The target is a TfoX C-terminal domain-containing protein from Gimesia, and the binder is a small single-chain protein.

Target sequence: MAADALQDSIPIEKLRNLGPKSAHWLQQVGIRTCGDLKQTGAVAAYLLVKQQQTRCSLNLLYALQGALTGVHWNQLTEKTRQQLRAEARSE

Starting binder sequence: MVHIEFLMMSDKEAAFFRDMILDTMERFGMDDVKIFVLGKRKGDYREYLVVVRKKGSQTVLHSFTVRGRKKDIKKIRRRLKRKLERFLRRYRRQ

Co-folded model of the target and the binder:
């Protein structure tokens, strides 16, 4: 079994890096469990939330990536952050 | 196979966009992607976010929005098609 934060059935509000506000936003776009987040991906999830919540910041993007990879969001490298920002650009 | 998930829109809105997107993807030979189409309404305003993701890797290949008034929904669909085609021309060149 992977680390307890990565089980598919874990509700999104129980994941590290995510507070109640972020969890609520994710639930509004149909992301309710860790499994939903894994299937959606950090960048796509961020884009979906940002479209509905215009005050959503890049910190959510980093938090989602960290949650999926089992690290605290402040431990993401700048190279990783740069790659995430590039993928998150919308036209 | 191309899978489209429509979010925050009526079944009628989803149907209005579905065949155009699928036809466009087929014409360009595009396969193995998941597409999210997410709607936003505020009064007469309509906005649609399109996210094209590679299947199985979570990589976002492209995303864009189209906007307009409800009465101009056919123009919005036409713009969506054009933005999708522009991406597909670039992507298939690679």
């Amino acid at each position: 079994m992977a680390a307890d934060a990565l089980q598919d059935s874990i509700p999104i509000e129980k994941l590290r890096n995510l507070g109640p506000k972020s969890a609520h936003w994710l639930q509004q776009v149909g992301i309710r469990t860790c499994g939903d987040l894994k299937q959606t991906g950090a960048v796509a999830a961020y884009l979906l939330v940002k479209q509905q919540q215009t005050r959503c910041s890049l910190n959510l993007l980093y938090a989602l990536q960290g949650a999926l990879t089992g690290v605290h969001w402040n431990q993401l490298t700048e190279k990783t952050r740069q790659q995430l920002r590039a993928e998150a650009r919308s036209e | 196979m191309v899978h489209i998930e429509f979010l925050m829109m009526s079944d009628k809105e989803a149907a209005f966009f579905r065949d155009m997107i699928l036809d466009t993807m087929e014409r360009f030979g595009m396969d193995d992607v998941k597409i999210f189409v997410l709607g936003k309404r505020k009064g007469d305003y309509r906005e649609y976010l399109v996210v094209v993701r590679k299947k199985g890797s979570q990589t976002v290949l492209h995303s864009f929005t189209v906007r307009g008034r409800k009465k101009d929904i056919k123009k919005i669909r036409r713009r969506l098609k054009r933005k999708l085609e522009r991406f597909l021309r670039r992507y298939r060149r690679q």

Everything said here about structure and binding comes from computational prediction, not from laboratory measurement.

The first variant carried T65I, on the binder's fourth strand. In the starting design, which served as the first reference, Thr65 paired backbone to backbone with the target's Glu91, near the end of the target chain. The replacement was predicted to leave binding about the same, so the starting design remained the reference. Ile65 only grazed Glu91, and the backbone hydrogen bond was no longer seen. Since losing it cost little, this pairing was probably a minor part of the predicted interface.

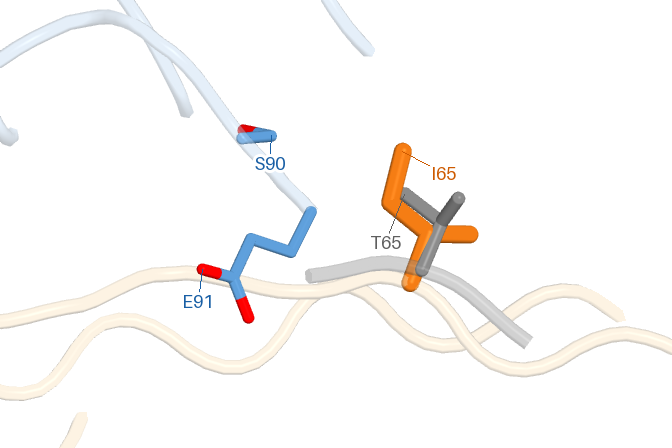
T65I close-up: the old side chain is gray, the new one orange, and the target's Ser90 and Glu91 are blue. These views use one predicted model apiece and draw its polar contacts as dashes; the text counts only contacts that most of the models share.

Next came Y48W, on the third strand. Tyr48 had made only slight contact with the target's Gln51, a helix residue. Predicted binding was essentially unchanged, and the reference stayed as it was. Trp48 touched Gln51 just as lightly, while the binder's Phe36 now packed against the target's Ala44. One large aromatic had replaced another at a spot with little contact, which may be why so little changed.

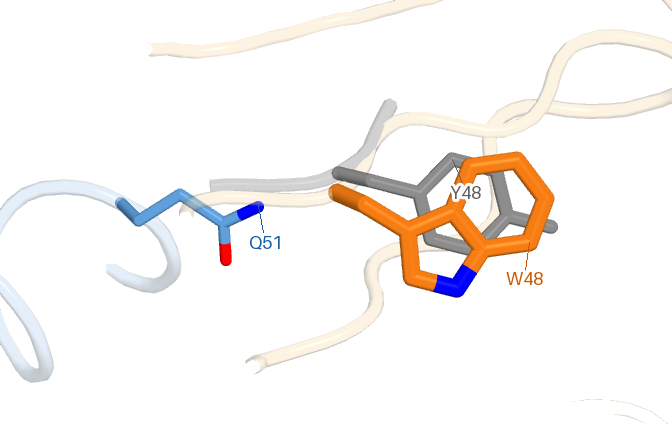
Y48W close-up, with the target's Gln51 drawn.

The following variant tested L7I, on the first strand. Leu7 had packed against the target's Leu48, a greasy helix residue. This replacement was predicted to strengthen binding, and the variant became the new reference. Ile7 kept the packing on Leu48 and also reached the target's Val29. The likely reason is that isoleucine, equally hydrophobic but differently shaped, covered more of this nonpolar patch.

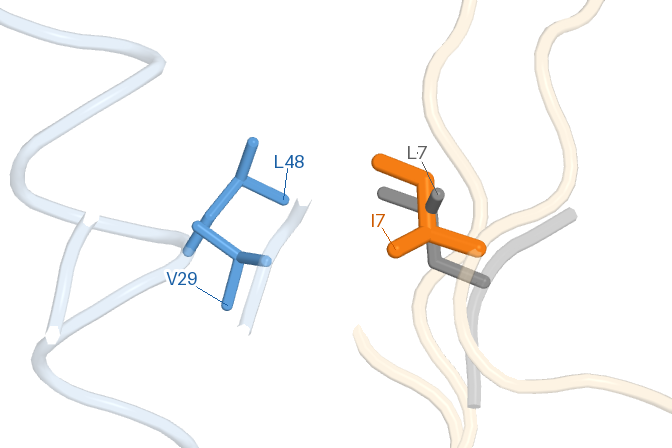
L7I close-up, with the target's Val29 and Leu48 drawn.

F36E then altered the second strand. In the reference, Phe36 packed on the target's Thr40, Ala44 and Leu48, all on helices. The replacement was predicted to weaken binding severely, and it was not kept. Glu36 barely reached Ala44. Elsewhere, the binder's Ile7 lost Val29, its Val51 lost Ala44, and its Arg90 lost a salt bridge with Glu91, although Arg53 now packed on Thr40. A charged side chain is a poor partner for alanine and leucine, which probably explains much of the damage.

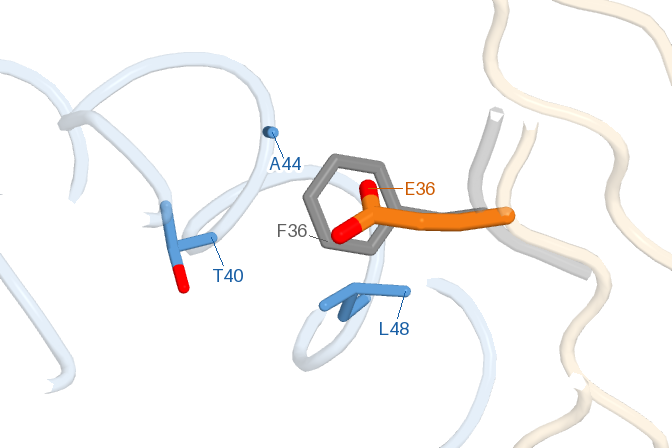
F36E close-up, with the target's Thr40, Ala44 and Leu48 drawn.

The same position was tried with the opposite charge, F36K, again replacing the phenylalanine that covered Thr40, Ala44 and Leu48. Binding was once more predicted to fall steeply, and the reference held. The model could not place Lys36 against the target with any confidence. With both a negative and a positive side chain doing so badly here, the trouble is more likely charge in a greasy setting than the sign of that charge.

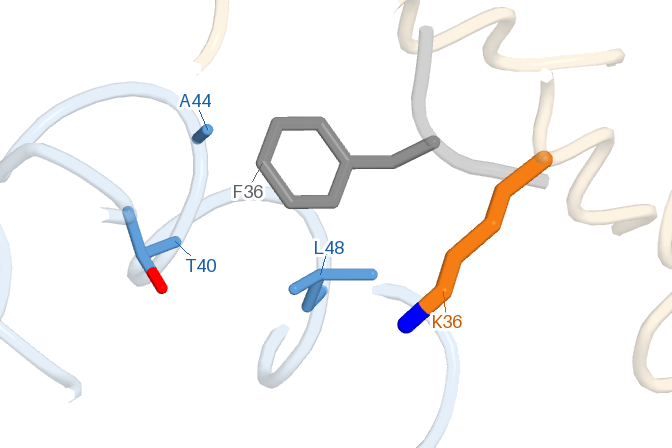
F36K close-up, with the target's Thr40, Ala44 and Leu48 drawn.

L80V moved attention to the binder's second helix. Leu80 had no steady contact with the target. The predicted effect on binding was negligible, and the reference was retained. Val80 made no steady contact either. A modest trim from one hydrophobic residue to a smaller one, away from the interface, would be expected to matter little.

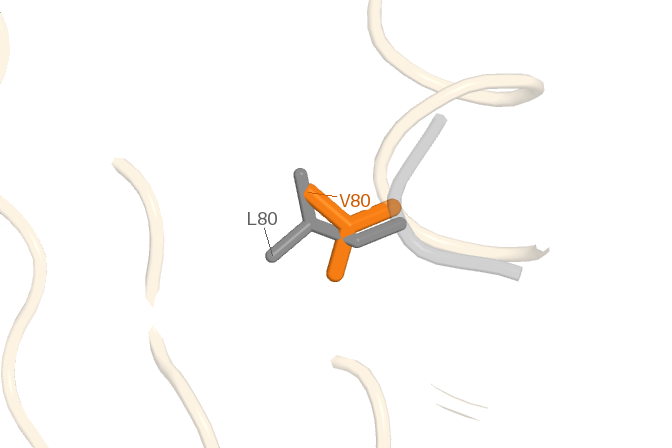
L80V close-up; no target residue lies near enough to be drawn.

Position 36 came up again with F36I, which put a smaller, uncharged side chain where Phe36 had packed on Thr40, Ala44 and Leu48. This time predicted binding was about level with the reference, which did not change. Ile36 touched Ala44 and Leu48 only lightly, and the binder's Arg53 packed on Thr40. Keeping the side chain hydrophobic seems to have mattered more than keeping the aromatic ring or its full contact.

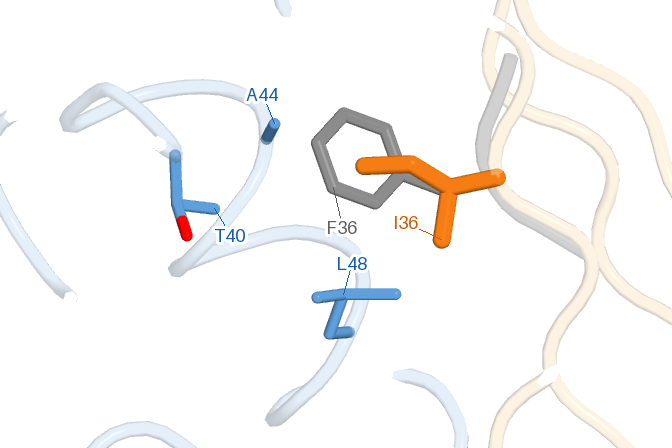
F36I close-up, with the target's Thr40, Ala44 and Leu48 drawn.

In H62R, the replacement fell on the fourth strand, where His62 had packed on the target's Glu91. The variant was predicted to diminish binding, and it was set aside. Arg62 still packed on Glu91 and formed a salt bridge with it, but the binder's Arg90 lost its own salt bridge to the same residue. One charge pair had in effect been exchanged for another, so no net gain would be expected; why binding should actually drop is not clear from the contacts.

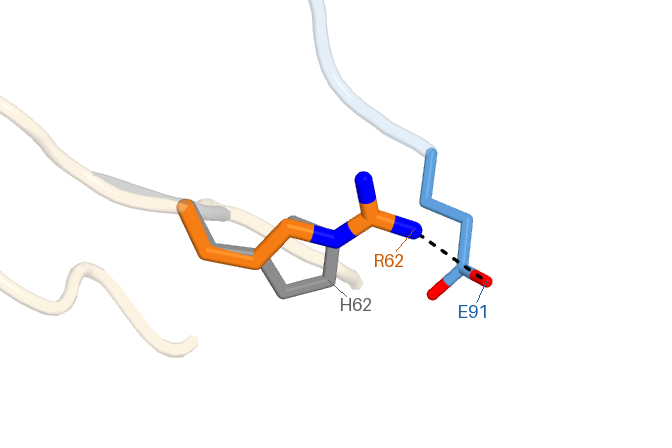
H62R close-up, with the target's Glu91 drawn.

Y48L returned to the third strand, where Tyr48 brushed the target's Gln51. Binding was predicted to hold steady, and the reference was unchanged. Leu48 of the binder made the same faint contact with Gln51. The loss of both the ring and the hydroxyl went unnoticed, which suggests that this side chain contributes little.

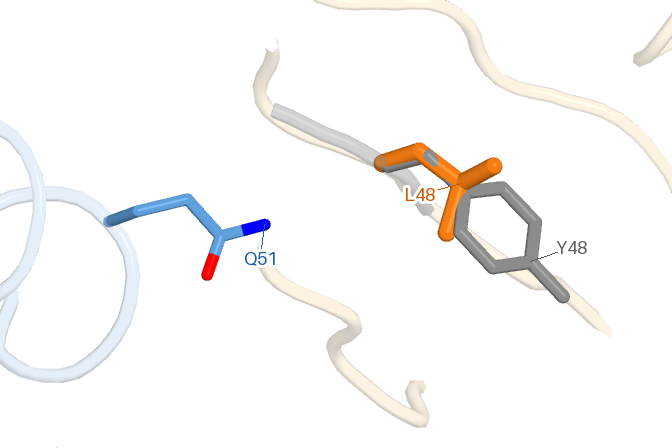
Y48L close-up, with the target's Gln51 drawn.

S57D introduced a negative charge into a binder loop. Ser57 had no steady contact with the target. The replacement was predicted to boost binding, and this variant became the reference. Asp57 made no steady contact itself, but its neighbors shifted: the side chain of Gln58 gained a hydrogen bond to the backbone of the target's Gln39 while losing its packing on Gly41, and Thr59 packed on the target's Glu87. An indirect effect through the loop is plausible, though the contacts do not establish it.

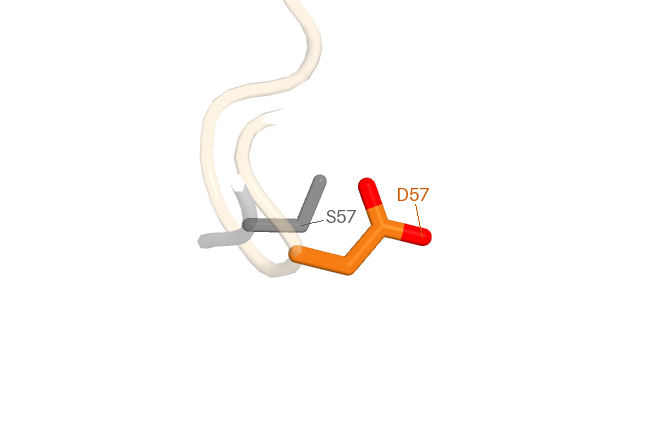
S57D close-up; no target residue lies near enough to be drawn.

Y48N tried a small polar side chain in place of Tyr48, still only grazing Gln51 in the new reference. Predicted binding barely moved, and the reference stood. Asn48 had no steady contact with the target. Together with the tryptophan and leucine variants, this points to a tolerant position at the margin of the interface.

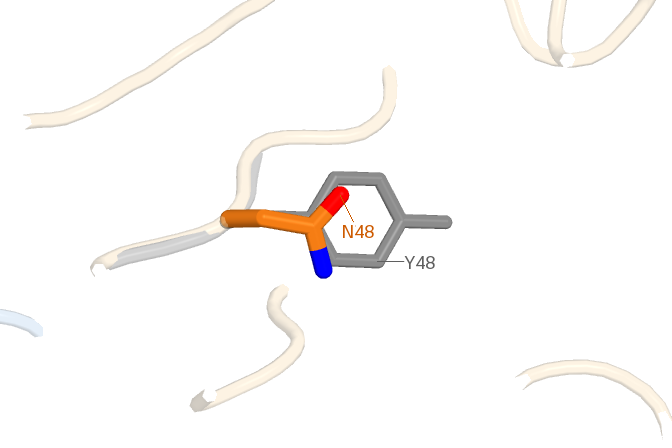
Y48N close-up; no target residue lies near enough to be drawn.

S63V affected a much busier part of the fourth strand. Ser63 used its side chain to hydrogen-bond with the backbone of the target's Arg89 and with Ser90, and its backbone paired with that of Glu91. The replacement was predicted to weaken binding drastically, and it was rejected. Val63 packed on the target's Leu47 and Ser90, and its backbone hydrogen-bonded to Ser90, but the earlier hydrogen bonds were gone. Valine's side chain cannot form hydrogen bonds, so the new packing probably failed to make up for what serine had supplied.

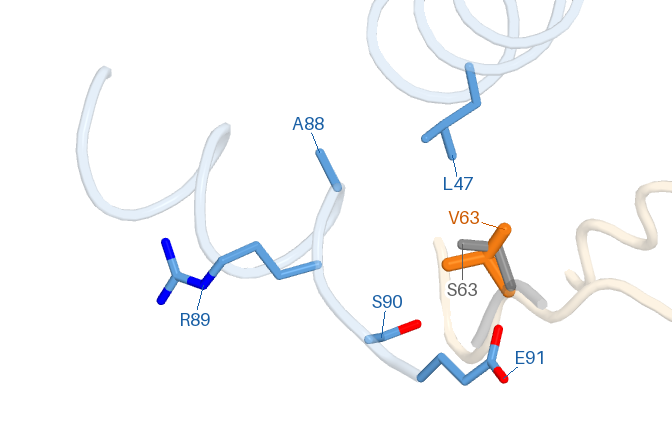
S63V close-up, with the target's Leu47, Ala88, Arg89, Ser90 and Glu91 drawn.

With M8Y, a loop methionine that had packed on the target's Gln52 gave way to tyrosine. Binding was predicted to weaken, and the reference was kept. Yet Tyr8 still packed on Gln52, added packing on the target's Gln28, and hydrogen-bonded through its side chain to the backbone of Gln28. The binder's Ser63 also gained a backbone hydrogen bond to Ser90. The contacts alone therefore do not explain the decline; the larger, more rigid side chain may have carried a cost they do not show.

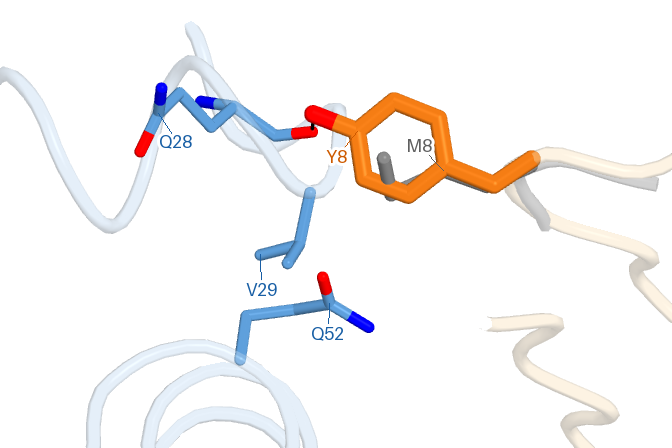
M8Y close-up, with the target's Gln28, Val29 and Gln52 drawn.

L38K placed a charged residue on the second strand, where Leu38 had packed on the target's Leu48, Gln51 and Gln52. The variant was predicted to strengthen binding, and it took over as the reference. Lys38 kept all of that packing and extended it to Val29. Its side chain hydrogen-bonded to Gln51 and Gln52, and its backbone hydrogen-bonded to Gln51, while Ile7 no longer packed on Val29. Lysine pairs a long hydrocarbon chain with a polar end, a likely match for a surface that mixes leucine and valine with glutamines.

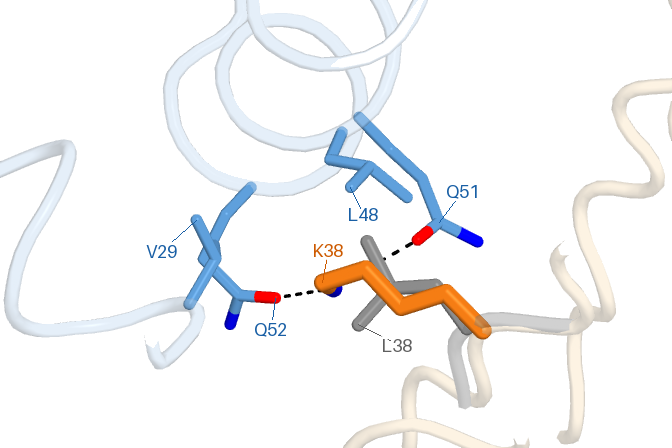
L38K close-up, with the target's Val29, Leu48, Gln51 and Gln52 drawn.

K38Y then replaced that new lysine, with its packing on Val29, Leu48, Gln51 and Gln52 and its hydrogen bonds to both glutamines. Predicted binding dropped heavily, and Lys38 stayed in the reference. Tyr38 packed on Val29, Leu48 and Gln51 and hydrogen-bonded to Gln52, but the hydrogen bonds to Gln51 disappeared. Nearby, the binder's Met8 stopped packing on Gln52 and its Lys40 on Gln51. A bulky, rigid ring probably suited this crowded spot less well than a slender, flexible chain.

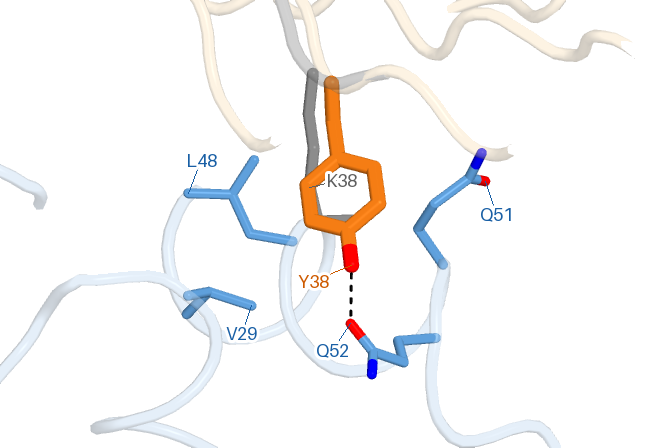
K38Y close-up, with the target's Val29, Leu48, Gln51 and Gln52 drawn.

R90N removed a positive charge from the binder's second helix, where Arg90 had formed a salt bridge with the target's Glu91. Binding was predicted to stay much the same, and the reference did not change. Asn90 had no steady contact with the target. The salt bridge was evidently worth little in the prediction, perhaps because charge pairs at a protein's surface are often weakened by water.

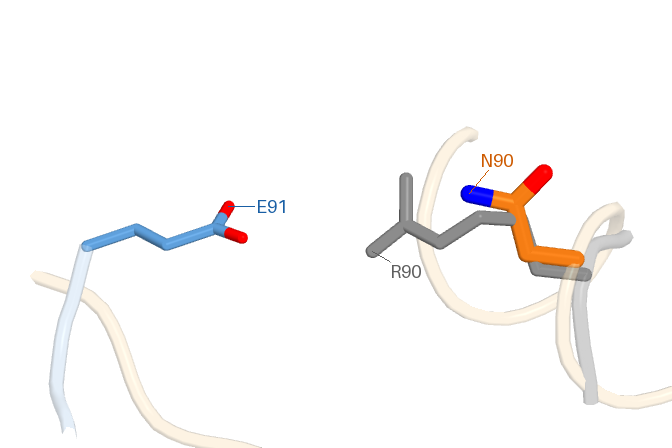
R90N close-up, with the target's Glu91 drawn.

F64Y added a hydroxyl to a fourth-strand aromatic, Phe64, which had packed on the target's Glu91. The result was predicted to be on a par with the reference, so Phe64 was retained. Tyr64 packed on Glu91 as before. With the ring preserved and no new contact from the hydroxyl, little change would be expected.

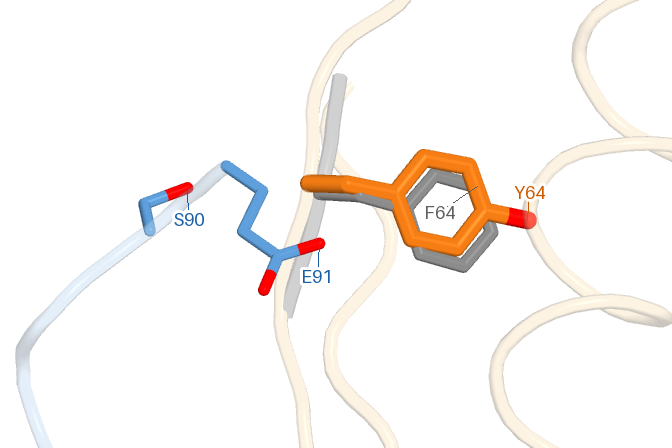
F64Y close-up, with the target's Ser90 and Glu91 drawn.

The best design overall was therefore the starting binder with L7I, S57D and L38K, and it was predicted to bind far more strongly than the starting design.

Final binder sequence: MVHIEFIMMSDKEAAFFRDMILDTMERFGMDDVKIFVKGKRKGDYREYLVVVRKKGDQTVLHSFTVRGRKKDIKKIRRRLKRKLERFLRRYRRQ

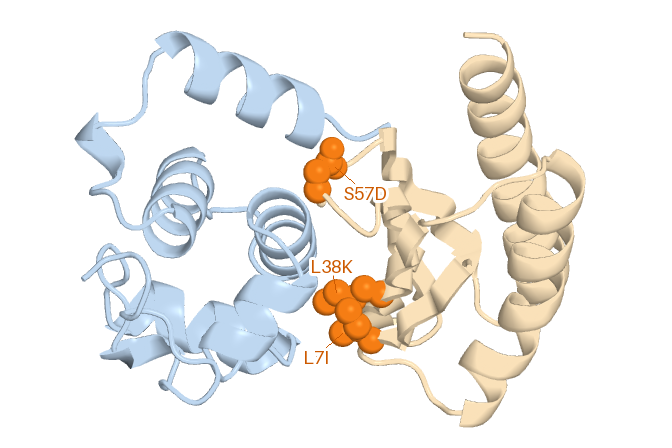
The whole final complex, with the target in pale blue, the binder in pale orange, and the side chains that differ from the start as orange spheres.

For this target, the predictions favor a binder that covers the helix residues Ala44 and Leu48 with hydrophobic side chains. Position 36 needs one: phenylalanine and isoleucine served about equally well, while either charge was very costly. At position 7, isoleucine was favored over leucine. Beside this patch, where the target's Gln51 and Gln52 lie, position 38 favored lysine, which can pack and hydrogen-bond at once; leucine was weaker, and tyrosine fell far behind lysine. Charge is thus not to be avoided everywhere, only where nothing polar offsets it.

Near the end of the target chain, position 63 favored a small side chain able to hydrogen-bond, and serine should not be traded for valine. Around Glu91, extra charge is no sure gain: arginine at position 62 was predicted to hurt, and losing Arg90 made little difference. Methionine was preferred to tyrosine at position 8, and aspartate to serine at position 57, though the contacts leave both preferences partly unexplained. Positions 48, 64, 65 and 80 tolerated the changes tried, so they offer room for adjustment but little evident leverage. Other contacting residues, such as the binder's Leu49, Arg53 and Val60, were never varied, so their importance remains an open question.